Researcher: The target is a DNA-binding MarR family transcriptional regulator from Aestuariispira.

Target sequence: MAGAKKNSTVPTPEALVAHIPYRLGQLTNLVRRATTDSYVRQSAVSGREWRVLAMIGITGPVQASEIVGYTGMDKATVARAVGRLVKLAMVEQSKDPEDGRVKLLQLTEDGERLCGRIIPQMKDGGDMLAGALTPDERRMFLRCLDKLSRRALEMLEDSEGR

Starting minibinder: MKKLLKLLRNPKSTEEEIVKELKKHEDKPFEVAMIFDIISSSASKKKEGGGLSSYDQAVRLQKAILKVREE

The two are predicted to dock like this:
């Protein structure tokens, strides 16, 4: 018992599983898997195709290269997603009247309706997840996320300023 | 939302311009969160065209969101 001093220099196994960045990553992975079913049940679009569809809806008429710039997805992935969305008649391509080499993307009426079905399902999934928390727990959790985000931004600025 | 995204990508935009535009969407917090998720999901330090990388866009958006919440 004399060696039972609390020495915090060596973490316990329980302290390692309380590692905040690890726990956030685990939670993010679980949440993404748990919410994917709403896309599959409603349509044949993948998560990548949804992101491209949504960005075209927000920014269209728009070039595929601009979608690459906004999302950071590689060109081949964006091109495949666009091709699939055009085949599904959710997106239409047209030539830019000022430069015939340039193709502009925008949602069709069906693409608009697909977004209108997917977005509420994403909100419902998020509300179902948040329902695990009391209102007080939810408020405190969101405040903690903001505190951690601010600290992470400070750490990023410090490392870039060295 | 289109204007917000253009400001995020434009290297000449100021944080003040982004915050001002973001405040126009305070009644639509889910849409802002969805945009942030889309930008962040595949974020890359690669630049495309004359704009900031999606990684830099995501960082700028997070800074602006936190600043709006301080007010």
């Amino acid at each position: 018992m004399a060696g039972a001093k609390k020495n915090s220099t060596v973490p316990t196994p329980e302290a390692l599983v309380a590692h905040i960045p690890y726990r956030l990553g685990q939670l993010t992975n679980l949440v993404r898997r748990a919410t994917t079913d709403s896309y599959v049940r409603q349509s044949a679009v993948s998560g990548r195709e949804w992101r491209v569809l949504a960005m075209i809806g927000i920014t269209g008429p728009v070039q595929a290269s601009e979608i690459v710039g906004y999302t950071g997805m590689d060109k081949a992935t964006v091109a495949r997603a666009v091709g699939r969305l055009v085949k599904l008649a959710m997106v239409e391509q047209s030539k830019d009247p000022e430069d015939g080499r340039v193709k502009l993307l925008q949602l069709t009426e069906d693409g608009e309706r697909l977004c209108g079905r997917i977005i509420p399902q994403m909100k419902d999934g998020g509300d179902m997840l948040a329902g695990a928390l009391t209102p007080d727990e939810r408020r405190m959790f969101l405040r903690c996320l903001d505190k951690l985000s601010r600290r992470a931004l400070e750490m990023l600025e410090d490392s870039e300023g060295r | 939302m289109k204007k917000l995204l253009k400001l995020l990508r434009n290297p000449k935009s100021t944080e003040e311009e982004i915050v001002k535009e973001l405040k126009k969407h305070e009644d639509k917090p889910f849409e802002v969160a969805m945009i942030f998720d889309i930008i962040s999901s595949s974020a890359s330090k690669k630049k495309e065209g004359g704009g900031l990388s999606s990684y830099d866009q995501a960082v700028r958006l997070q800074k602006a969101i936190l600043k709006v919440r301080e007010e």

Modeller: Every structure and outcome here comes from computation, with nothing measured in an assay.

Researcher: The first round makes R9Y, I38D, V59E and E70D in the binder. On the target, R9 touches G69 and Y70, I38 touches R51 and M55, V59 meets L156, and E70 pairs with R150. Is binding better or worse?

Modeller: Worse, as predicted, so the start remains the working design. Y9 and D70 keep the old partners. D38 forms a salt bridge with target R51 but puts charge against the greasy M55, while E59 pairs with target R162 but nears the like-charged E160. Either could be costly.

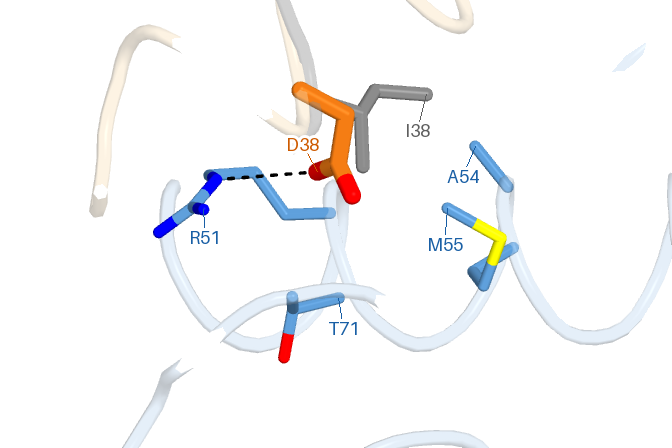
I38D near target R51, A54, M55 and T71, with the old side chain gray, the new one orange and target residues blue. Each close-up shows one of several predicted models, with close polar atoms joined by dashes; the discussion ignores those that don't recur across predictions.

Researcher: Next are L5N, D37W, S42A and Q62L. L5 rests on target I58 and Y70, D37 pairs with R32, S42 touches M73, and Q62 hydrogen-bonds to S149. Does this outperform the working design?

Modeller: No, it is predicted to underperform. N5 meets target T59 and Y70, W37 lies against T36, W50 and R51, A42 only grazes the target, and L62 touches S149 and L153. The added packing may not repay the lost salt bridge and hydrogen bond.

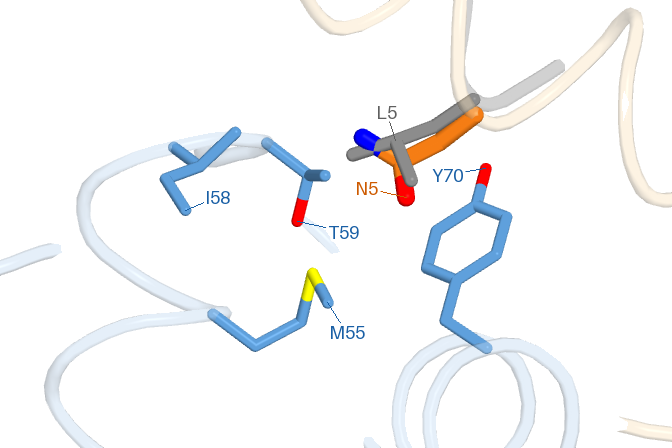
L5N near target M55, I58, T59 and Y70.

Researcher: F30, in helix 3, sits against target I119, M122 and K123, while L52 and Y55 only brush G69 and L156. With F30L, D37K, L52I and Y55H, should we expect improvement?

Modeller: No, expect a decline. L30 loses target M122, and K37 hydrogen-bonds to T36 instead of pairing with R32. I52 and H55 make little contact. The smaller side chain at 30 and the reversed charge at 37 are plausible causes.

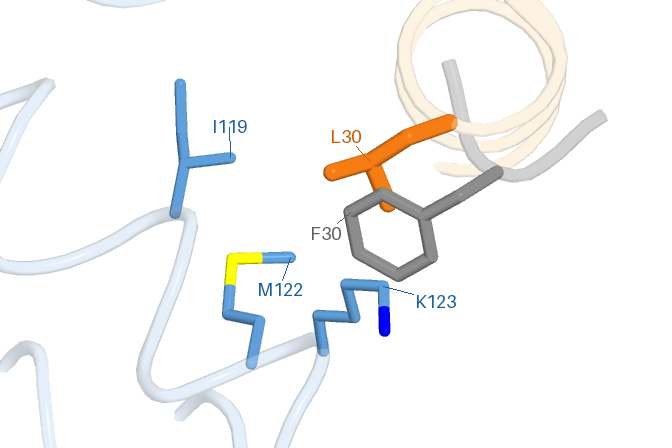
F30L near target I119, M122 and K123.

Researcher: Could M34F, D37N, E48K and L66Q wreck binding? M34 touches target W50 and I119, D37 pairs with R32, E48 meets V68 and G69, and L66 lies along D146, S149 and R150.

Modeller: Yes, binding is predicted to worsen greatly. The model cannot place the binder reliably, so no contacts explain the result or single out a change.

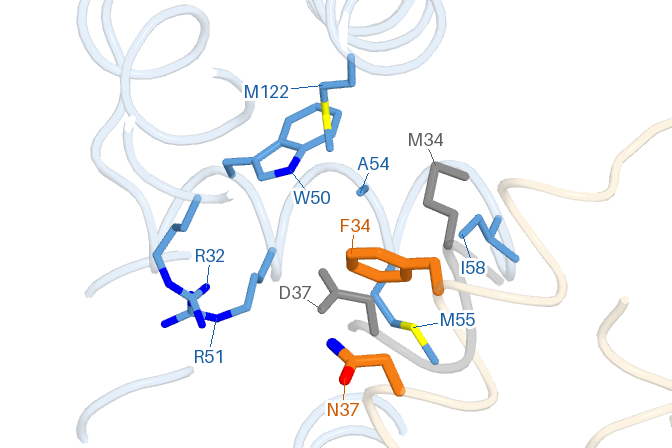
M34F and D37N with target R32, W50, R51, A54, M55, I58 and M122.

Researcher: Take L5V in helix 1, with M34F, I38L and S41E in helix 3. S41 hydrogen-bonds to target R51, and the others touch the hydrophobic patch around W50, M55 and I58. Does the variant hold on as well?

Modeller: Yes, and even better in the prediction, so it becomes the working design. F34 keeps target W50 and I119 and adds A54 and M122. L38 adds A54 too, E41 forms salt bridges with R32 and R51, and V5 touches T59 and Y70. Fuller packing beside matched charges probably helps, though the credit is shared.

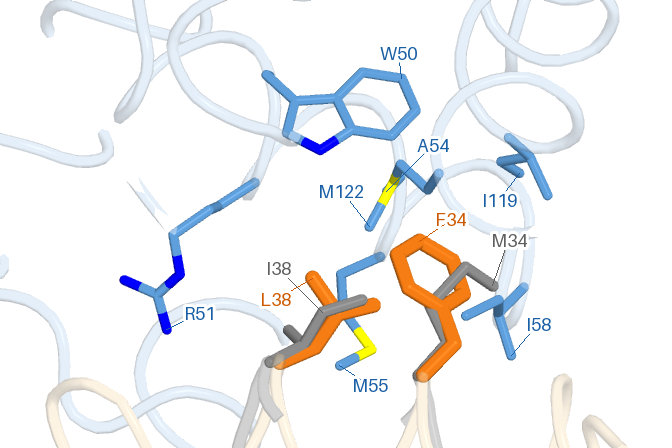
M34F and I38L near target W50, R51, A54, M55, I58, I119 and M122.

Researcher: Loop residue S42 now hydrogen-bonds to target R51 and touches M73, and E70 still pairs with R150. How does S42N with E70D rank against the working design?

Modeller: They look equivalent in predicted strength, and neither change is kept. Both replacements retain those contacts, as their similar chemistry would suggest.

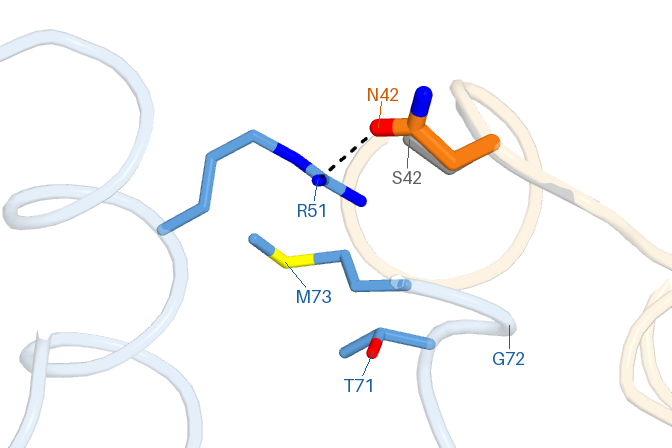
S42N near target R51, T71, G72 and M73.

Researcher: In helix 4, D56 has no stable partner and Q57 hydrogen-bonds to the backbone of target G69. Is a variant with D56E and Q57M better or worse?

Modeller: Neither, the prediction is about the same, so the working design stays. E56 finds no partner either. M57 gives up the hydrogen bond and leans on target Y70, perhaps an even trade.

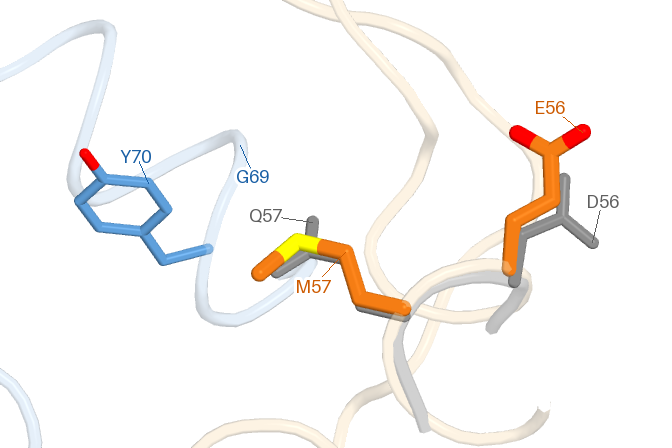
Q57M and D56E with target G69 and Y70.

Researcher: F30 now touches target M122 and K123, and loop residue A43 skims T71. Does F30H with A43F outperform the working design?

Modeller: No, it falls short in the prediction. H30 keeps only target K123, F43 finds no lasting contact, and binder S42 loses R51 and M73. A smaller, polar ring probably covers M122 poorly, though the loop change may matter too.

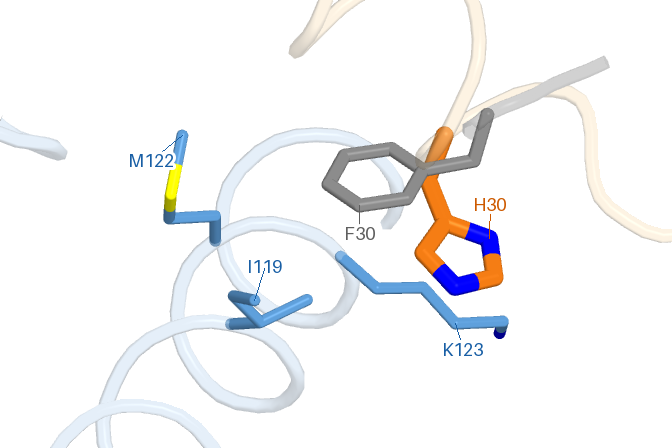
F30H near target I119, M122 and K123.

Researcher: What should we expect from F30I, V59I, K63A and E70D? F30 and E70 sit as before, V59 grazes target L153 and L156, and K63 touches L153 and pairs with E157.

Modeller: Expect weaker binding. I59 settles on target L156 and D70 keeps R150, but I30 misses M122, and A63 drops the salt bridge and hardly reaches L153. Those losses likely outweigh the gain.

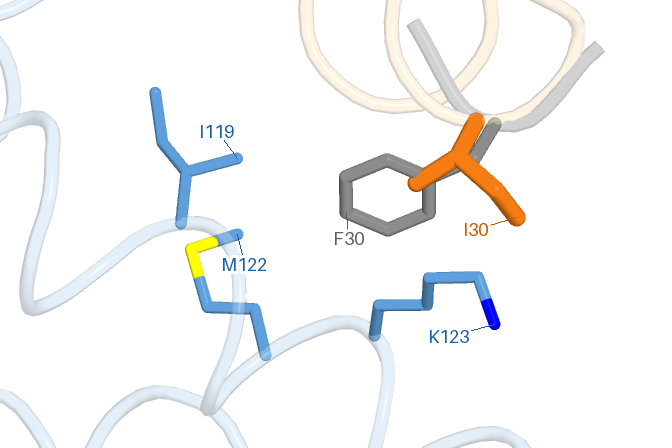
F30I near target I119, M122 and K123.

Researcher: Should I worry about F30M and D37G? They replace the ring on target M122 and K123 and the acid paired with R32.

Modeller: Yes, predicted binding worsens. Neither new residue keeps a stable contact. Flexible methionine seems a poor substitute for the flat ring, and glycine removes a charge and may loosen helix 3.

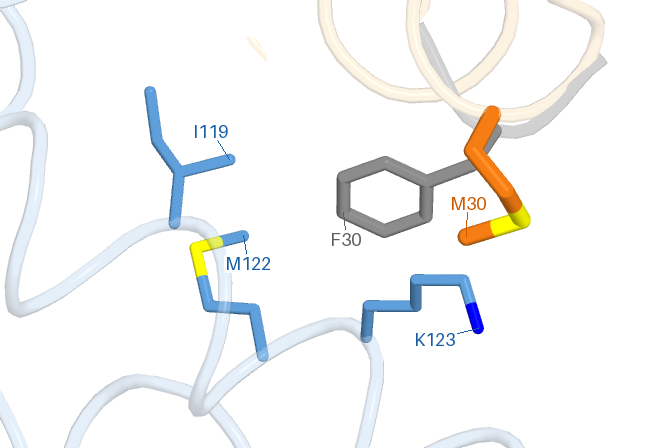
F30M near target I119, M122 and K123.

Researcher: R9, in helix 1, lies on target G69 and Y70, and S42 contacts R51 and M73. With R9F and S42N, does the binder hold on as well?

Modeller: No, it is predicted to hold on far less well. F9 keeps the same partners, but N42 loses both of its own and only brushes target G72. Binder S54 also leaves T71. The loop may be disturbed, yet S42N was tolerated earlier, so the contacts don't fully explain so large a drop.

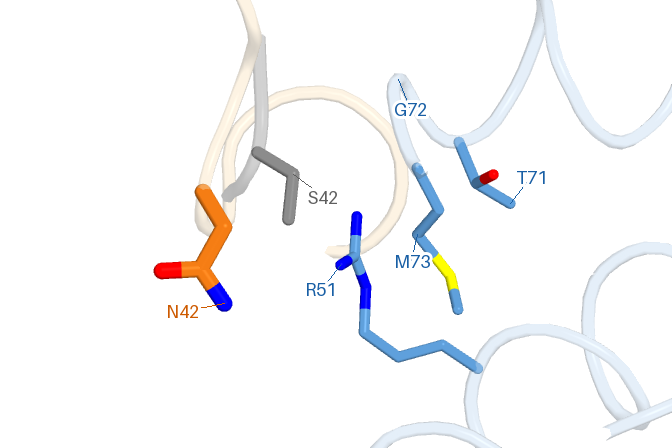
S42N near target R51, T71, G72 and M73.

Researcher: Rank A43V, Q62V, K63R and R69Q against the working design. A43 skims target T71, Q62 hydrogen-bonds to S149, K63 pairs with E157, and R69 with D146.

Modeller: The working design is predicted to bind more strongly. R63 preserves its salt bridge, but Q69 makes only a hydrogen bond to target D146, and V62 trades its hydrogen bond for contact with L153. V43 has no steady partner. Weaker polar pairing along helix 4 may contribute.

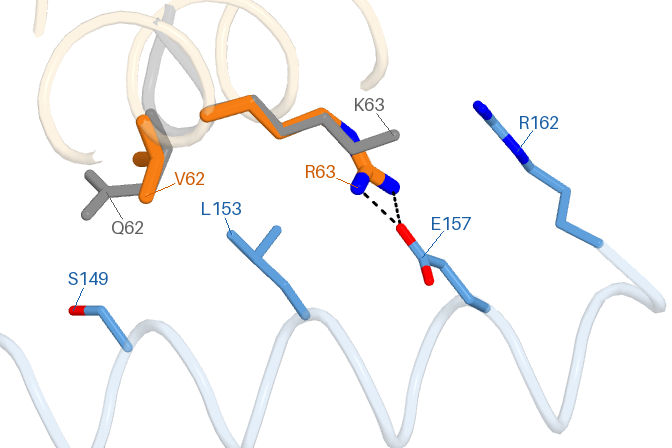
K63R and Q62V near target S149, L153, E157 and R162.

Researcher: Now R9F with Q57M. R9 touches target G69 and Y70, and Q57 bonds to the G69 backbone. Better or worse?

Modeller: Better; predicted binding improves, and this becomes the working design. F9 keeps target G69 and Y70, and M57 joins it on Y70. Binder S54 gains a backbone hydrogen bond with G69, and K6 pairs with target E66. Neither change brought a gain with its earlier companion, so they may work together as a hydrophobic cover for the tyrosine.

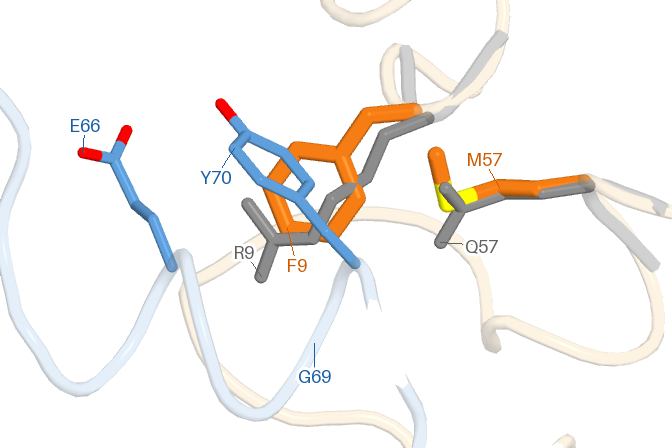
R9F and Q57M near target E66, G69 and Y70.

Researcher: E48 now touches target S65 and V68 and pairs with K75, while S42 still contacts R51 and M73. Does S42N with E48V outperform the working design?

Modeller: No, it is predicted to do worse. V48 touches target V68 and G69 but cannot form the salt bridge. N42 makes only glancing contacts, and binder S54 loses T71 and G72. Losing these polar anchors likely loosens the loop.

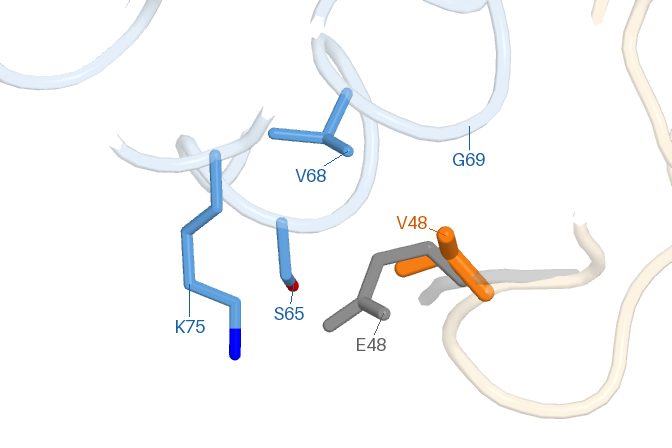
E48V near target S65, V68, G69 and K75.

Researcher: Would F9V, F34H, E41L and E48Y improve things? F9 covers target G69 and Y70, F34 spans W50, A54, I58, I119 and M122, E41 pairs with R32 and R51, and E48 with K75.

Modeller: No, a decline is expected. V9 keeps only target Y70, and H34 only I119. L41 and Y48 still touch the target but form no salt bridges. Both hydrophobic coverage and charge pairing shrink, and either could be responsible.

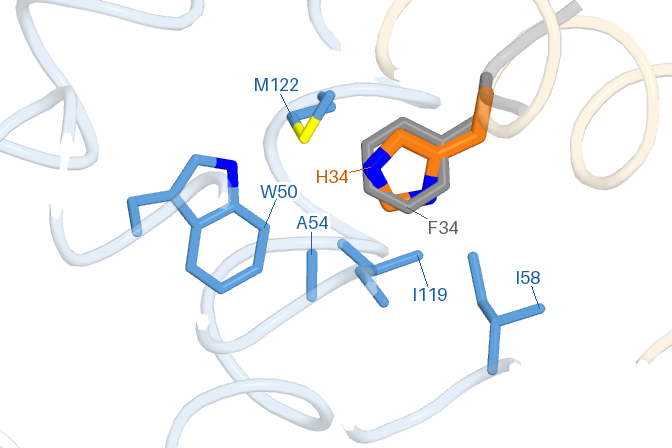
F34H near target W50, A54, I58, I119 and M122.

Researcher: Could F9L, F30D, S54D and L66M hurt? F9 sits on target G69 and Y70, F30 on I119, M122 and K123, S54 hydrogen-bonds to G69 and G72, and L66 lies along D146, S149 and R150.

Modeller: Yes, predicted binding falls sharply, and no trustworthy complex emerges. An acid on the hydrophobic patch at 30 is a plausible cause, but there are no contacts to confirm it.

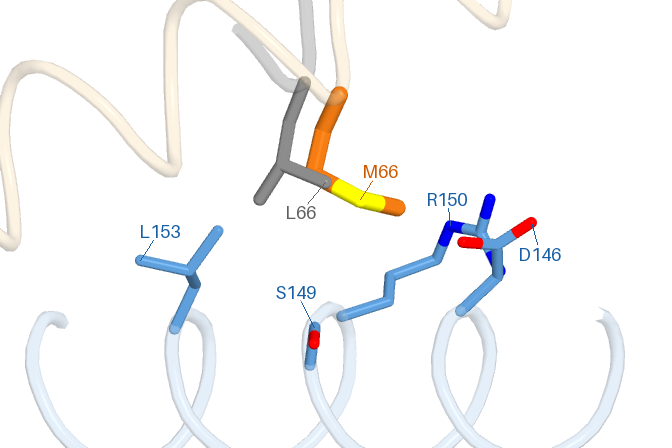
L66M with target D146, S149, R150 and L153.

Researcher: Which design is best overall?

Modeller: The one carrying L5V, R9F, M34F, I38L, S41E and Q57M. It is predicted to bind far better than the start, with a confidently modelled interface.

Final sequence: MKKLVKLLFNPKSTEEEIVKELKKHEDKPFEVAFIFDLISESASKKKEGGGLSSYDMAVRLQKAILKVREE

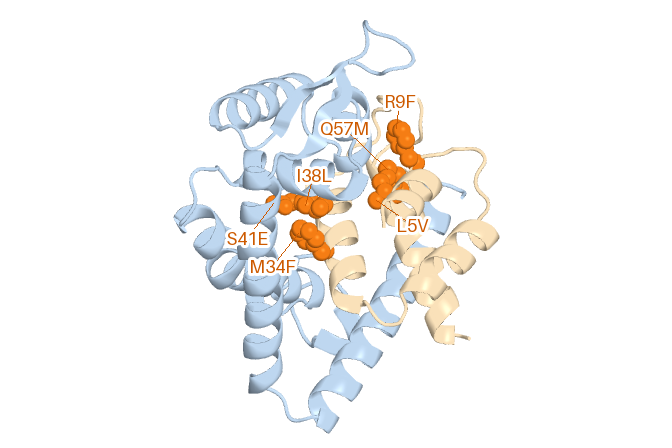
The final complex, with the target pale blue, the binder pale orange and side chains that differ from the start as orange spheres.

Researcher: What does this target want from a binder?

Modeller: The predictions favor a hydrophobic face on helix 3, with F30, F34 and L38 covering target W50, A54, M55, I58, I119 and M122. Beside it, they favor acids at 37 and 41 for target R32 and R51, and nonpolar V5, F9 and M57 around target Y70. Small, polar S42 and S54 suit the target's R51 and G69 to M73 stretch. Binder E48, K63, R69 and E70 complement target K75, E157, D146 and R150, with L66 packing alongside.

They argue against replacing F30 or L66, putting polar side chains at 34 or 38, and giving up salt bridges, since every variant that did so ranked lower. Changes always came in groups, though, so these preferences are inferences, and a change's effect can depend on its companions.